User: The target is methyltransferase type 11 from Ruminococcus.

Target sequence: MNLMFFEYVKNALNRRKESNEHYAAARQFIKAPIGGRLLDIGIGSDTMLQKLSDKPLDLYGIDISPSDRSRSIDEIALMGQADIEELPYFDNFFDCVTTLYTPPLWKDKKAALCEILRVLKTDGRFVCVFTFDSDTGLGTPPRDLREKARAAGFRNVAVKILRTEGSYLLTGDKPC

Starting minibinder: MPTLREAVEQLLEEYAGSDEDEFLYAAALSREFIENHSPPGELAELGEEEREAALRAVDEAVEKYRRRR

The predicted pose of the binder on its target:
């Protein structure tokens, strides 16, 4: 029996289920002008977009979950599907990019961060909620993600510890 | 003692009745665990064949889940 495997997956799933606080935390760090474009990078149909419908933003969603092409036409029209390392948007298109709990799907964290930076406008903001279990070392180490974000070219990179143990929020801005 | 492949099969079967978002996230976490070379050192000593078998188990579980839908 691999108890560490079961604990990692189940604990991360439980942290995602406590999402109301994490959506509220991420929402506080969104920075965009009225009418600005926000991209939410999510898993399946469960995205932050539903939590942002009251904001004066032009909302975009993309699903980066593993290959499932069986979704309805309505879901496809609302959310595109892509790898985070190759986003289907022009350079300098979004004022803000949000993503919650997606780092496990990133094939290359540096490449993903570079791609997020590419699609952001100058002074655009990235907000990421992610998990790390310091006891086992599983998940996304906050110092590693911060260093990779800085190496990708983000400035003002900061990490906040969220109320739920093992949950973190990273913010960063695209420089001029 | 169960292999990592068998542990993956067991976990993803436990979530086979879950909604799609939860199941796919469980699958993604399983793949990350297998690929991340686990910091405790146990996975760093896994042979490539064992790692590939566990990854195939994730893919097979996702395929099985989709057939049920």
């Amino acid at each position: 029996m691999n108890l560490m495997f079961f604990e990692y997956v189940k604990n991360a799933l439980n942290r995602r289920k406590e999402s109301n606080e994490h959506y509220a935390a991420a929402r506080q760090f969104i920075k965009a002008p009225i009418g600005g474009r926000l991209l939410d990078i999510g898993i399946g149909s469960d995205t932050m977009l539903q939590k942002l419908s009251d904001k004066p933003l032009d909302l975009y969603g993309i699903d980066i979950s593993p290959s499932d092409r069986s979704r309805s036409i309505d879901e496809i029209a609302l959310m595109g599907q892509a790898d985070i390392e190759e986003l289907p948007y022009f350079d300098n298109f979004f004022d803000c990019v949000t993503t919650l709990y997606t780092p496990p799907l990133w094939k290359d964290k540096k490449a993903a961060l570079c791609e997020i930076l590419r699609v952001l406008k100058t002074d655009g903001r990235f907000v990421c909620v992610f998990t790390f279990d310091s006891d086992t070392g599983l998940g996304t180490p906050p110092r590693d993600l911060r260093e990779k974000a800085r190496a990708a070219g983000f400035r003002n990179v900061a990490v906040k510890i969220l109320r739920t143990e093992g949950s973190y929020l990273l913010t960063g801005d695209k420089p001029c | 003692m169960p292999t990592l492949r068998e542990a993956v099969e067991q976990l993803l079967e436990e979530y086979a009745g879950s909604d799609e978002d939860e199941f796919l996230y469980a699958a993604a976490l399983s793949r990350e665990f297998i690929e991340n070379h686990s910091p405790p050192g146990e996975l760093a000593e896994l042979g490539e064949e064992e790692r590939e078998a566990a990854l195939r188990a994730v893919d097979e579980a996702v395929e099985k889940y989709r057939r049920r839908r």

Expert: All structures and binding effects here are predictions from computer models, not measurements.

User: Is Ala26Gln/Leu29Tyr in the binder harmful or helpful to the complex?

Expert: Predicted to be very harmful, so the starting design remains the current lead. Ala26 sits against target Leu13, and Leu29 nestles among target Tyr8, Val9, Ala12 and Pro104. The variant has no reliable pose, perhaps because larger side chains crowd this hydrophobic patch.

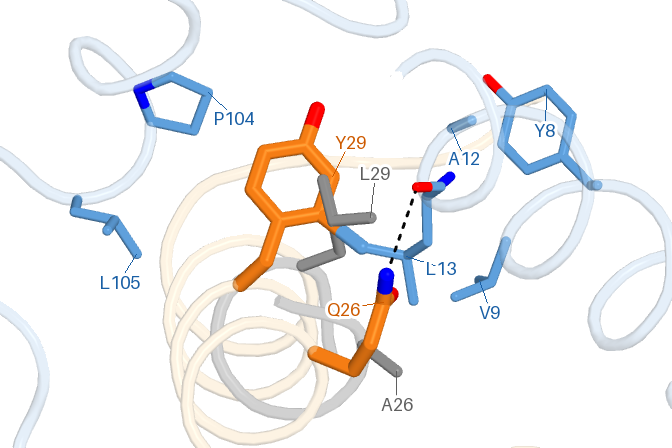
Ala26Gln/Leu29Tyr near target Tyr8, Leu13 and Pro104, with old side chains gray, new ones orange and target residues blue. The close-ups each come from a single predicted structure, whose polar contacts are dashed; a bond that most other predictions lack is treated as absent in the text.

User: How would you classify Ala7Leu/Val8Arg/Glu14Asp?

Expert: Strongly detrimental in the prediction, with no dependable placement. In the first helix, Ala7 and Val8 cover target Phe5, and Glu14 pairs with target Lys10. Bulk and charge may suit the aromatic ring poorly, while aspartate has less reach.

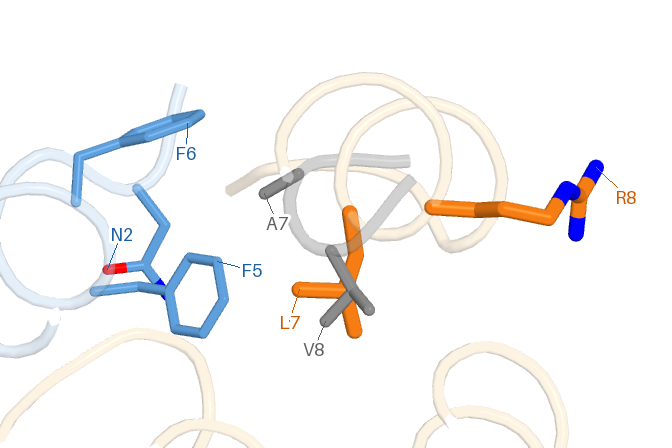
Ala7Leu/Val8Arg overlaid on the earlier pose, near target Phe5 and Phe6.

User: Does Leu4Tyr/Glu20Ile improve or worsen binding?

Expert: Neither; it looks neutral in the model, and the lead stays. Position 4 trades target Phe5 for Asn2. Ile20 meets target Arg71, where glutamate had no stable partner, and binder Asp21 gains a salt bridge to that arginine.

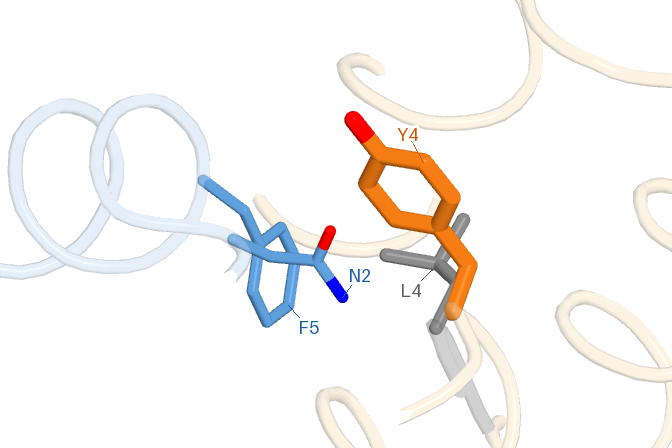
Leu4Tyr with target Asn2 and Phe5.

User: Is Gln10Tyr/Asp21Lys/Glu22Gln harmful or helpful?

Expert: Harmful, by prediction. Tyr10 keeps the contact with target Phe6. Lys21 gives up aspartate's hydrogen bonds to target Ser45 and Asp46, forming a salt bridge with Asp46 but approaching the positive Arg16. Gln22 loses the salt bridge to target Lys17. The lost bonds and repulsion plausibly outweigh the gain.

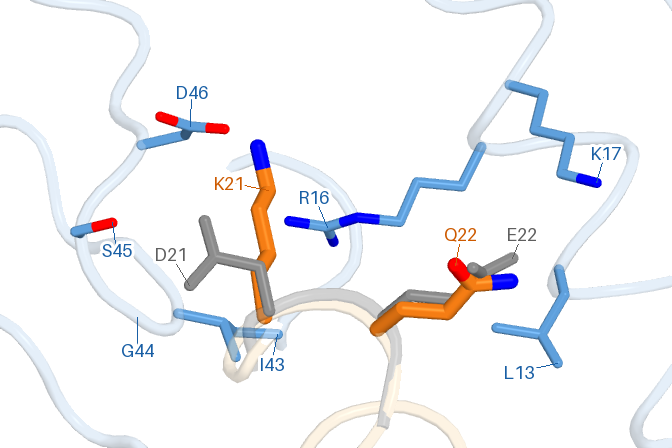
Asp21Lys/Glu22Gln near target Arg16, Lys17, Ser45 and Asp46.

User: What is the effect of Leu29Val/Ser30Val/Ser38Phe on affinity?

Expert: It is predicted to be severely detrimental, and the pose becomes uncertain. Valine may underfill Leu29's niche or crowd target Phe5, which Ser30 touches. Ser38, in a loop, has no lasting target contact to lose.

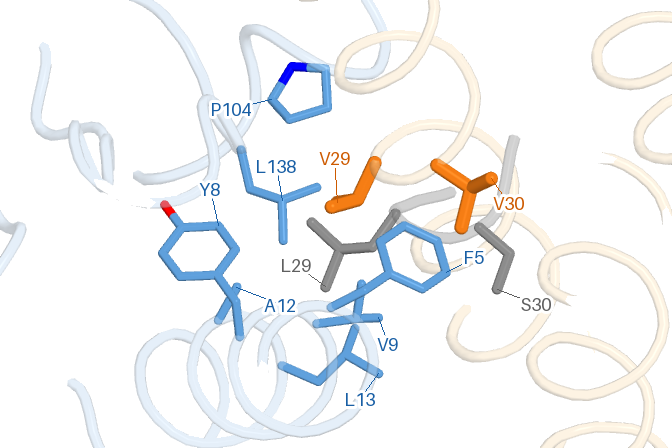
Leu29Val/Ser30Val near target Phe5, Tyr8 and Val9.

User: Can you tell me whether Phe33Tyr/Pro40Ile improves or worsens binding?

Expert: Predicted binding is about the same, so neither substitution is kept. Tyr33 retains phenylalanine's contacts with target Met4, Phe5, Tyr8 and Leu138, suggesting that either ring fits. Loop position 40 stays unengaged, while binder Arg66 gains a salt bridge to target Asp68.

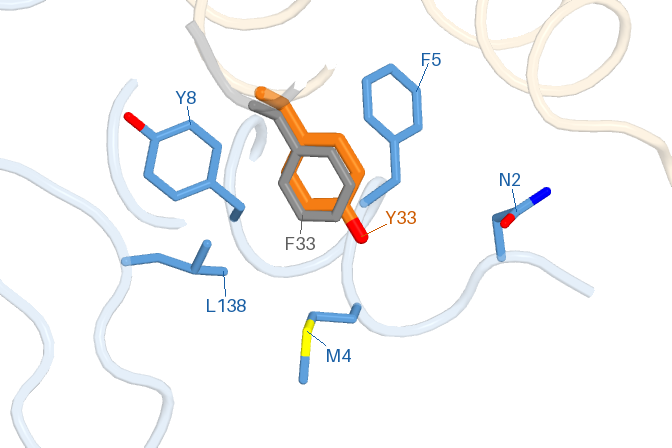
Phe33Tyr among target Met4, Phe5, Tyr8 and Leu138.

User: Does Leu4Ile/Ala26Asn/Leu29Glu help or harm the complex?

Expert: The model indicates great harm and finds no convincing pose. Glutamate would put a charge in Leu29's hydrophobic niche, and asparagine a polar group against target Leu13. Ile4 may also fit target Phe5 differently.

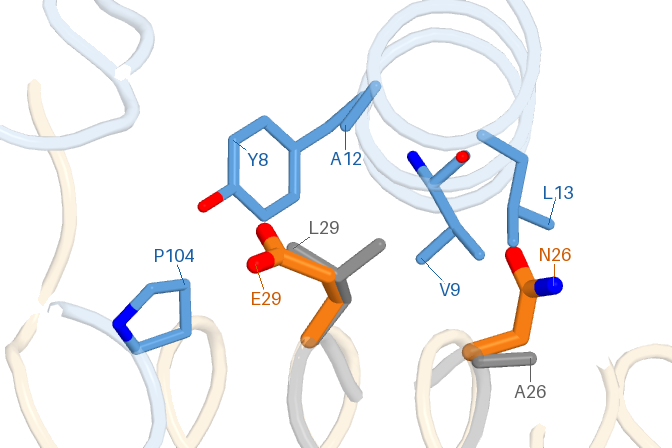
Ala26Asn/Leu29Glu overlaid on the earlier pose, near target Val9, Leu13 and Pro104.

User: Is Gln10Ala/Tyr25Phe/Glu32Leu enhancing, neutral or detrimental?

Expert: Highly detrimental, as computed, with no trustworthy pose. Phe25 lacks the hydroxyl that could sustain Tyr25's hydrogen bond to the target Tyr101 backbone. Leu32 cannot replace Glu32's bond to target Tyr8, and Ala10 offers target Phe6 less surface. Any of these could contribute.

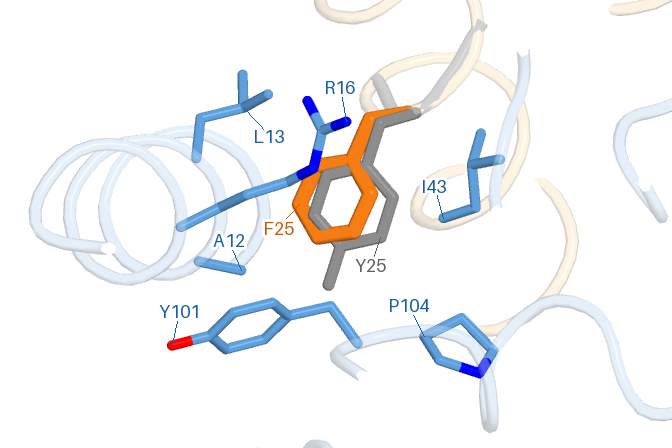
Tyr25Phe overlaid on the earlier pose, near target Arg16, Ile43 and Tyr101.

User: Does Val8Met/Glu20His improve or worsen binding?

Expert: It worsens predicted binding greatly, leaving the placement unresolved. Val8 rests on target Phe5, whereas Glu20 has no consistent partner. Methionine's length is a possible culprit, though the substitutions are not separated.

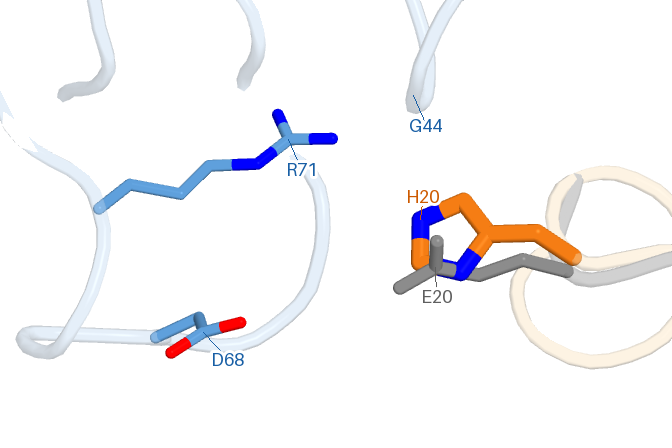
Glu20His near target Gly44, Asp68 and Arg71.

User: Is Leu11Tyr/Asp21Glu harmful or helpful?

Expert: Very harmful in the model, which settles on no pose. Leu11 fits among target Phe5, Phe6, Val9 and Lys10, where tyrosine may be too large. Glutamate keeps Asp21's charge but could overshoot its hydrogen bonds to target Ser45 and Asp46.

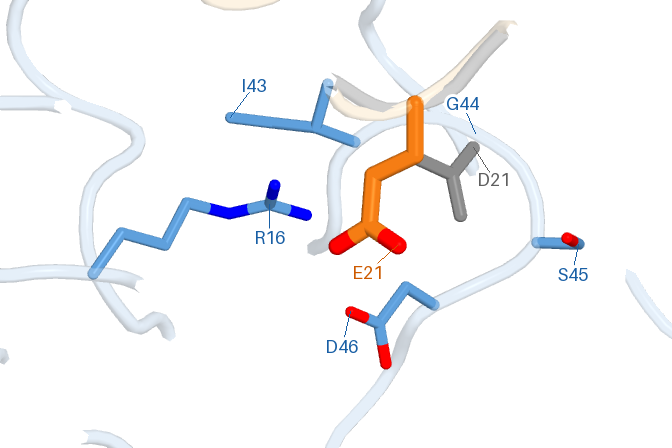
Asp21Glu overlaid on the earlier pose, near target Gly44, Ser45 and Asp46.

User: How would you classify Glu22Ile/Leu24Tyr/Arg69Gln?

Expert: Strongly enhancing by prediction, and this becomes the current lead. Leu24 only grazes target Ser65, but Tyr24 spreads across target Ile43, Ser65, Pro66 and Ser67. The previously unengaged binder position 69 now meets target Arg69. Ile22 forfeits the salt bridge to target Lys17 and just brushes Leu13 and Arg16. Binder Asp21 shifts from target Gly44 and Ser45 toward Arg16, while binder Glu20 reaches target Gly44, near the like-charged Asp63. The broad tyrosine ring is a plausible source of the gain, but is never tested alone.

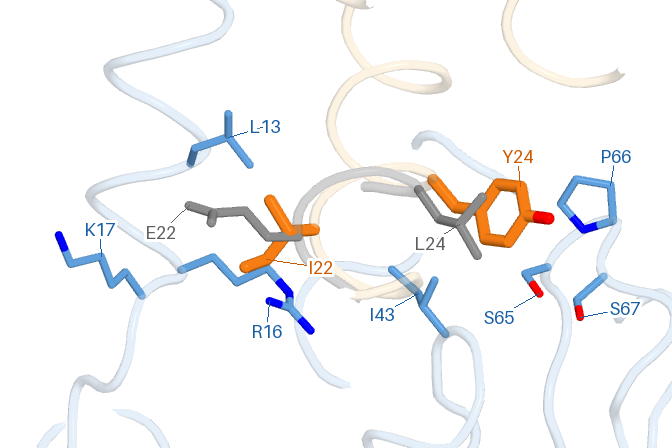
Glu22Ile/Leu24Tyr near target Leu13, Ile43, Ser65, Pro66 and Ser67.

User: Does Ile22Met/Glu42Gln/Val62Gly improve or worsen that lead?

Expert: It worsens modelled binding sharply. Met22 reaches target Leu13 and Lys17, binder Asp21 returns to target Gly44 and Ser45, and loop position 42 remains unengaged. Gly62 loses valine's contact with target Pro66 and may loosen the third helix.

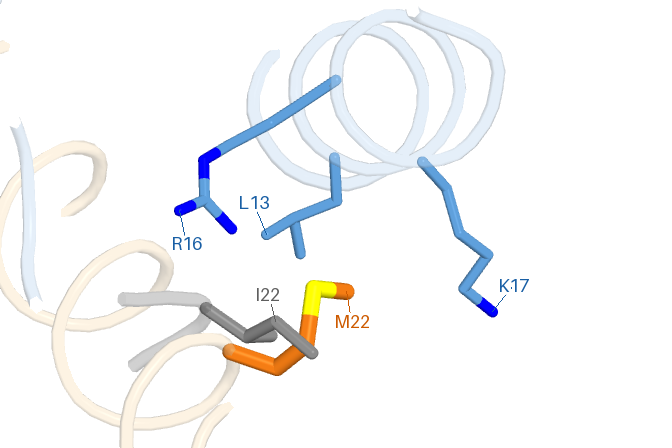
Ile22Met with target Leu13, Arg16 and Lys17.

User: Is Leu4Tyr/Ala28Ser harmful or helpful?

Expert: It is predicted to be very harmful, with no reliable pose. Leu4 touches target Phe5, and Ala28 lies against target Pro104 and Leu105. Tyr4 appears in an earlier neutral trial, so suspicion leans toward polar serine on that nonpolar surface, although the backgrounds differ.

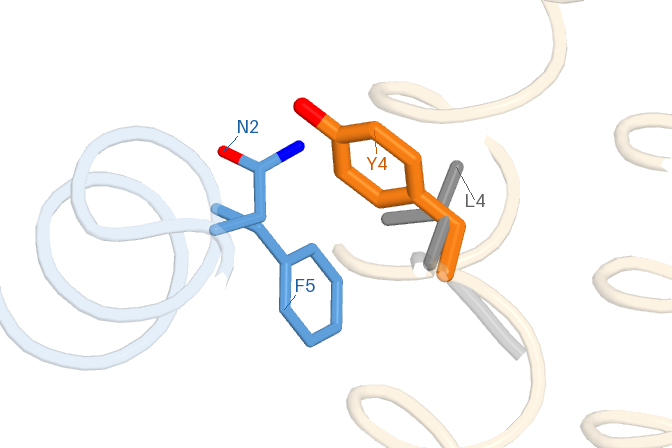
Leu4Tyr overlaid on the earlier pose, near target Asn2 and Phe5.

User: Is Val8Leu/Tyr25Ile/Leu29Ile enhancing, neutral or detrimental?

Expert: Strongly detrimental in the model, which cannot place it with confidence. Tyr25 spans target Ala12, Leu13, Arg16, Ile43, Tyr101 and Pro104, probably too much for isoleucine to cover. Positions 8 and 29 stay hydrophobic but change shape, which may also matter.

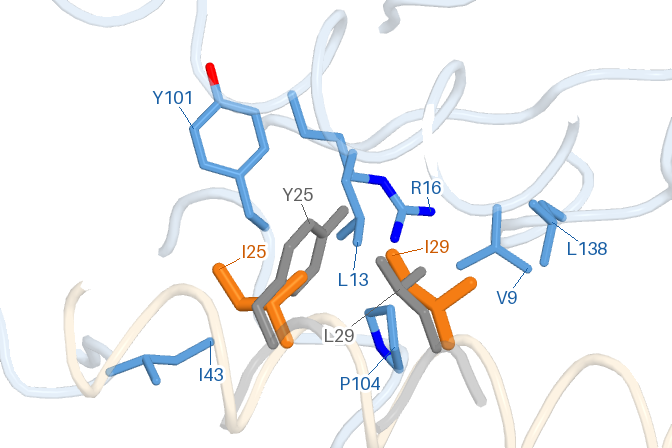
Tyr25Ile/Leu29Ile near target Val9, Leu13, Tyr101 and Pro104.

User: Does Pro2Glu/Leu4Tyr/Glu20Arg improve or worsen binding?

Expert: It worsens predicted binding. Glu2 gains a backbone hydrogen bond to target Asn2, and Tyr4 again leaves target Phe5 for Asn2. Arg20 turns repulsion from target Asp63 into a salt bridge, but loses a hydrogen bond to target Ser45 and approaches the positive Arg71. Mixed charges there may limit what a reversal can gain.

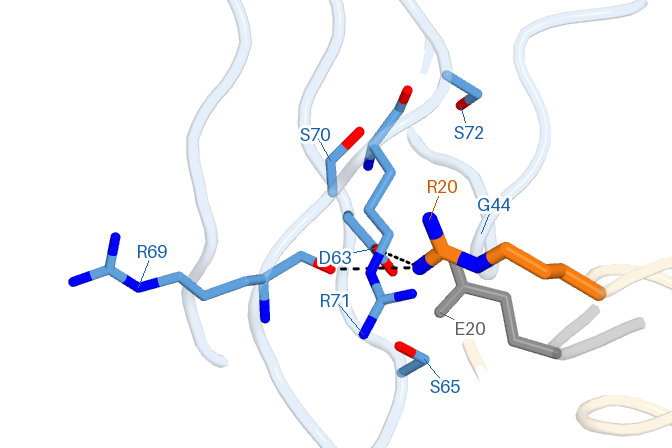
Glu20Arg near target Gly44, Asp63 and Arg71.

User: Is Val8Leu/Leu29Gln harmful or helpful?

Expert: Very harmful, as predicted, and no clear pose emerges. Leu8 adds bulk beside target Phe5, while Gln29 brings an amide into the hydrophobic niche by target Val9 and Ala12. Every replacement tried at either position fares badly, though always alongside other changes.

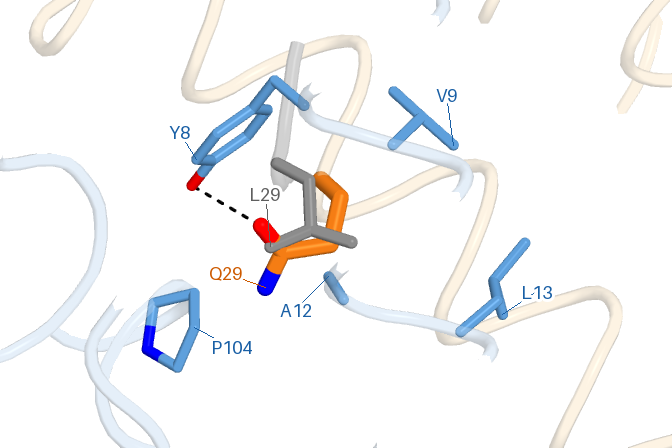
Leu29Gln near target Tyr8, Val9, Ala12 and Pro104.

User: How would you classify Asn36Ser/Arg66Lys?

Expert: Enhancing in the prediction, making it the current lead. Ser36 lightly touches target Leu138, where asparagine has no steady partner. Lys66 preserves arginine's hydrogen bond to the target Pro66 backbone and salt bridge to target Asp68. Binder Leu11 and Pro39 lose touch with target Lys10 and Met4, respectively. These contacts do not explain the gain.

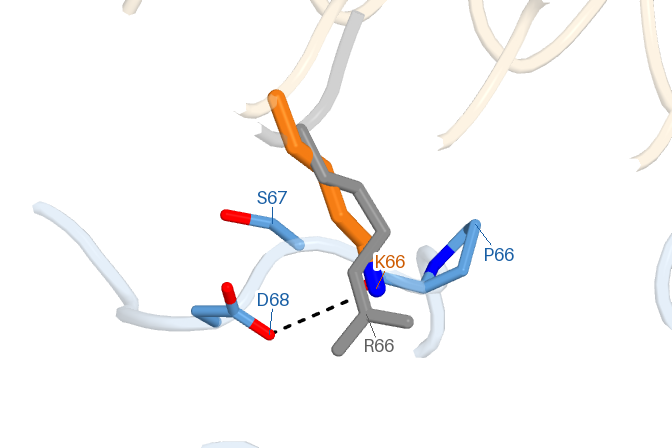
Arg66Lys with target Pro66, Ser67 and Asp68.

User: Does Asp21Tyr/Lys66Arg improve or worsen binding?

Expert: It greatly worsens computed binding. Tyr21 lies against target Arg16, Ile43 and Gly44 but loses aspartate's salt bridge to Arg16. Arg66 touches target Pro66 without lysine's hydrogen bond or salt bridge. Arginine makes both in an earlier lead, so losing Asp21 seems the likelier cause.

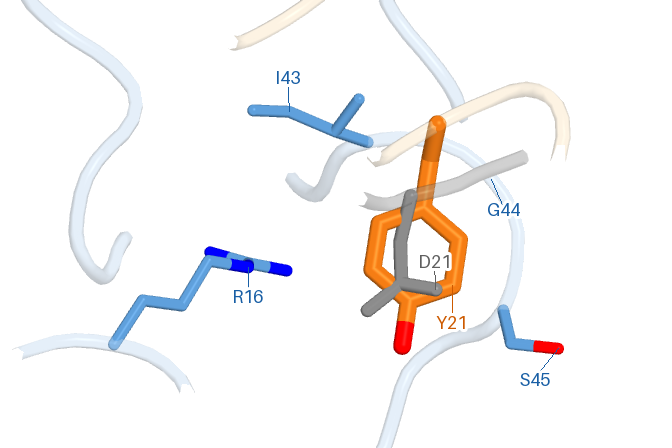
Asp21Tyr near target Arg16, Ile43 and Gly44.

User: Which design is best overall, and what does this target want?

Expert: The best carries Glu22Ile/Leu24Tyr/Asn36Ser/Arg66Lys/Arg69Gln. It has a confidently modelled interface and is predicted to bind far better than the start.

Final sequence: MPTLREAVEQLLEEYAGSDEDIFYYAAALSREFIESHSPPGELAELGEEEREAALRAVDEAVEKYKRRQ

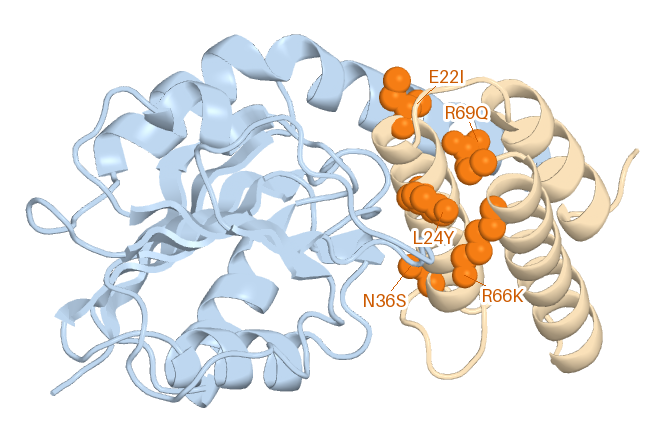
The final complex, with the target pale blue, the binder pale orange and side chains that differ from the start as orange spheres.

The predictions favor a closely fitted hydrophobic core. Binder Leu4, Ala7, Val8 and Leu11 surround target Phe5, with an aromatic ring at binder position 33 alongside. Leu29 fills the niche by target Tyr8, Val9, Ala12 and Pro104, next to small alanines at binder positions 26 and 28. Binder Tyr25 spans target Leu13 to Tyr101, and Tyr24 covers the target's Ser65 to Ser67 loop.

Around that core, they favor binder Glu14 facing target Lys10, Asp21 facing target Arg16, Glu32 bonding to target Tyr8, and Lys66 reaching target Asp68. They disfavor added bulk, charge or polarity in the core, replacing Asp21, and glycine at binder position 62. Because every trial combines substitutions, these preferences at individual positions remain inferences.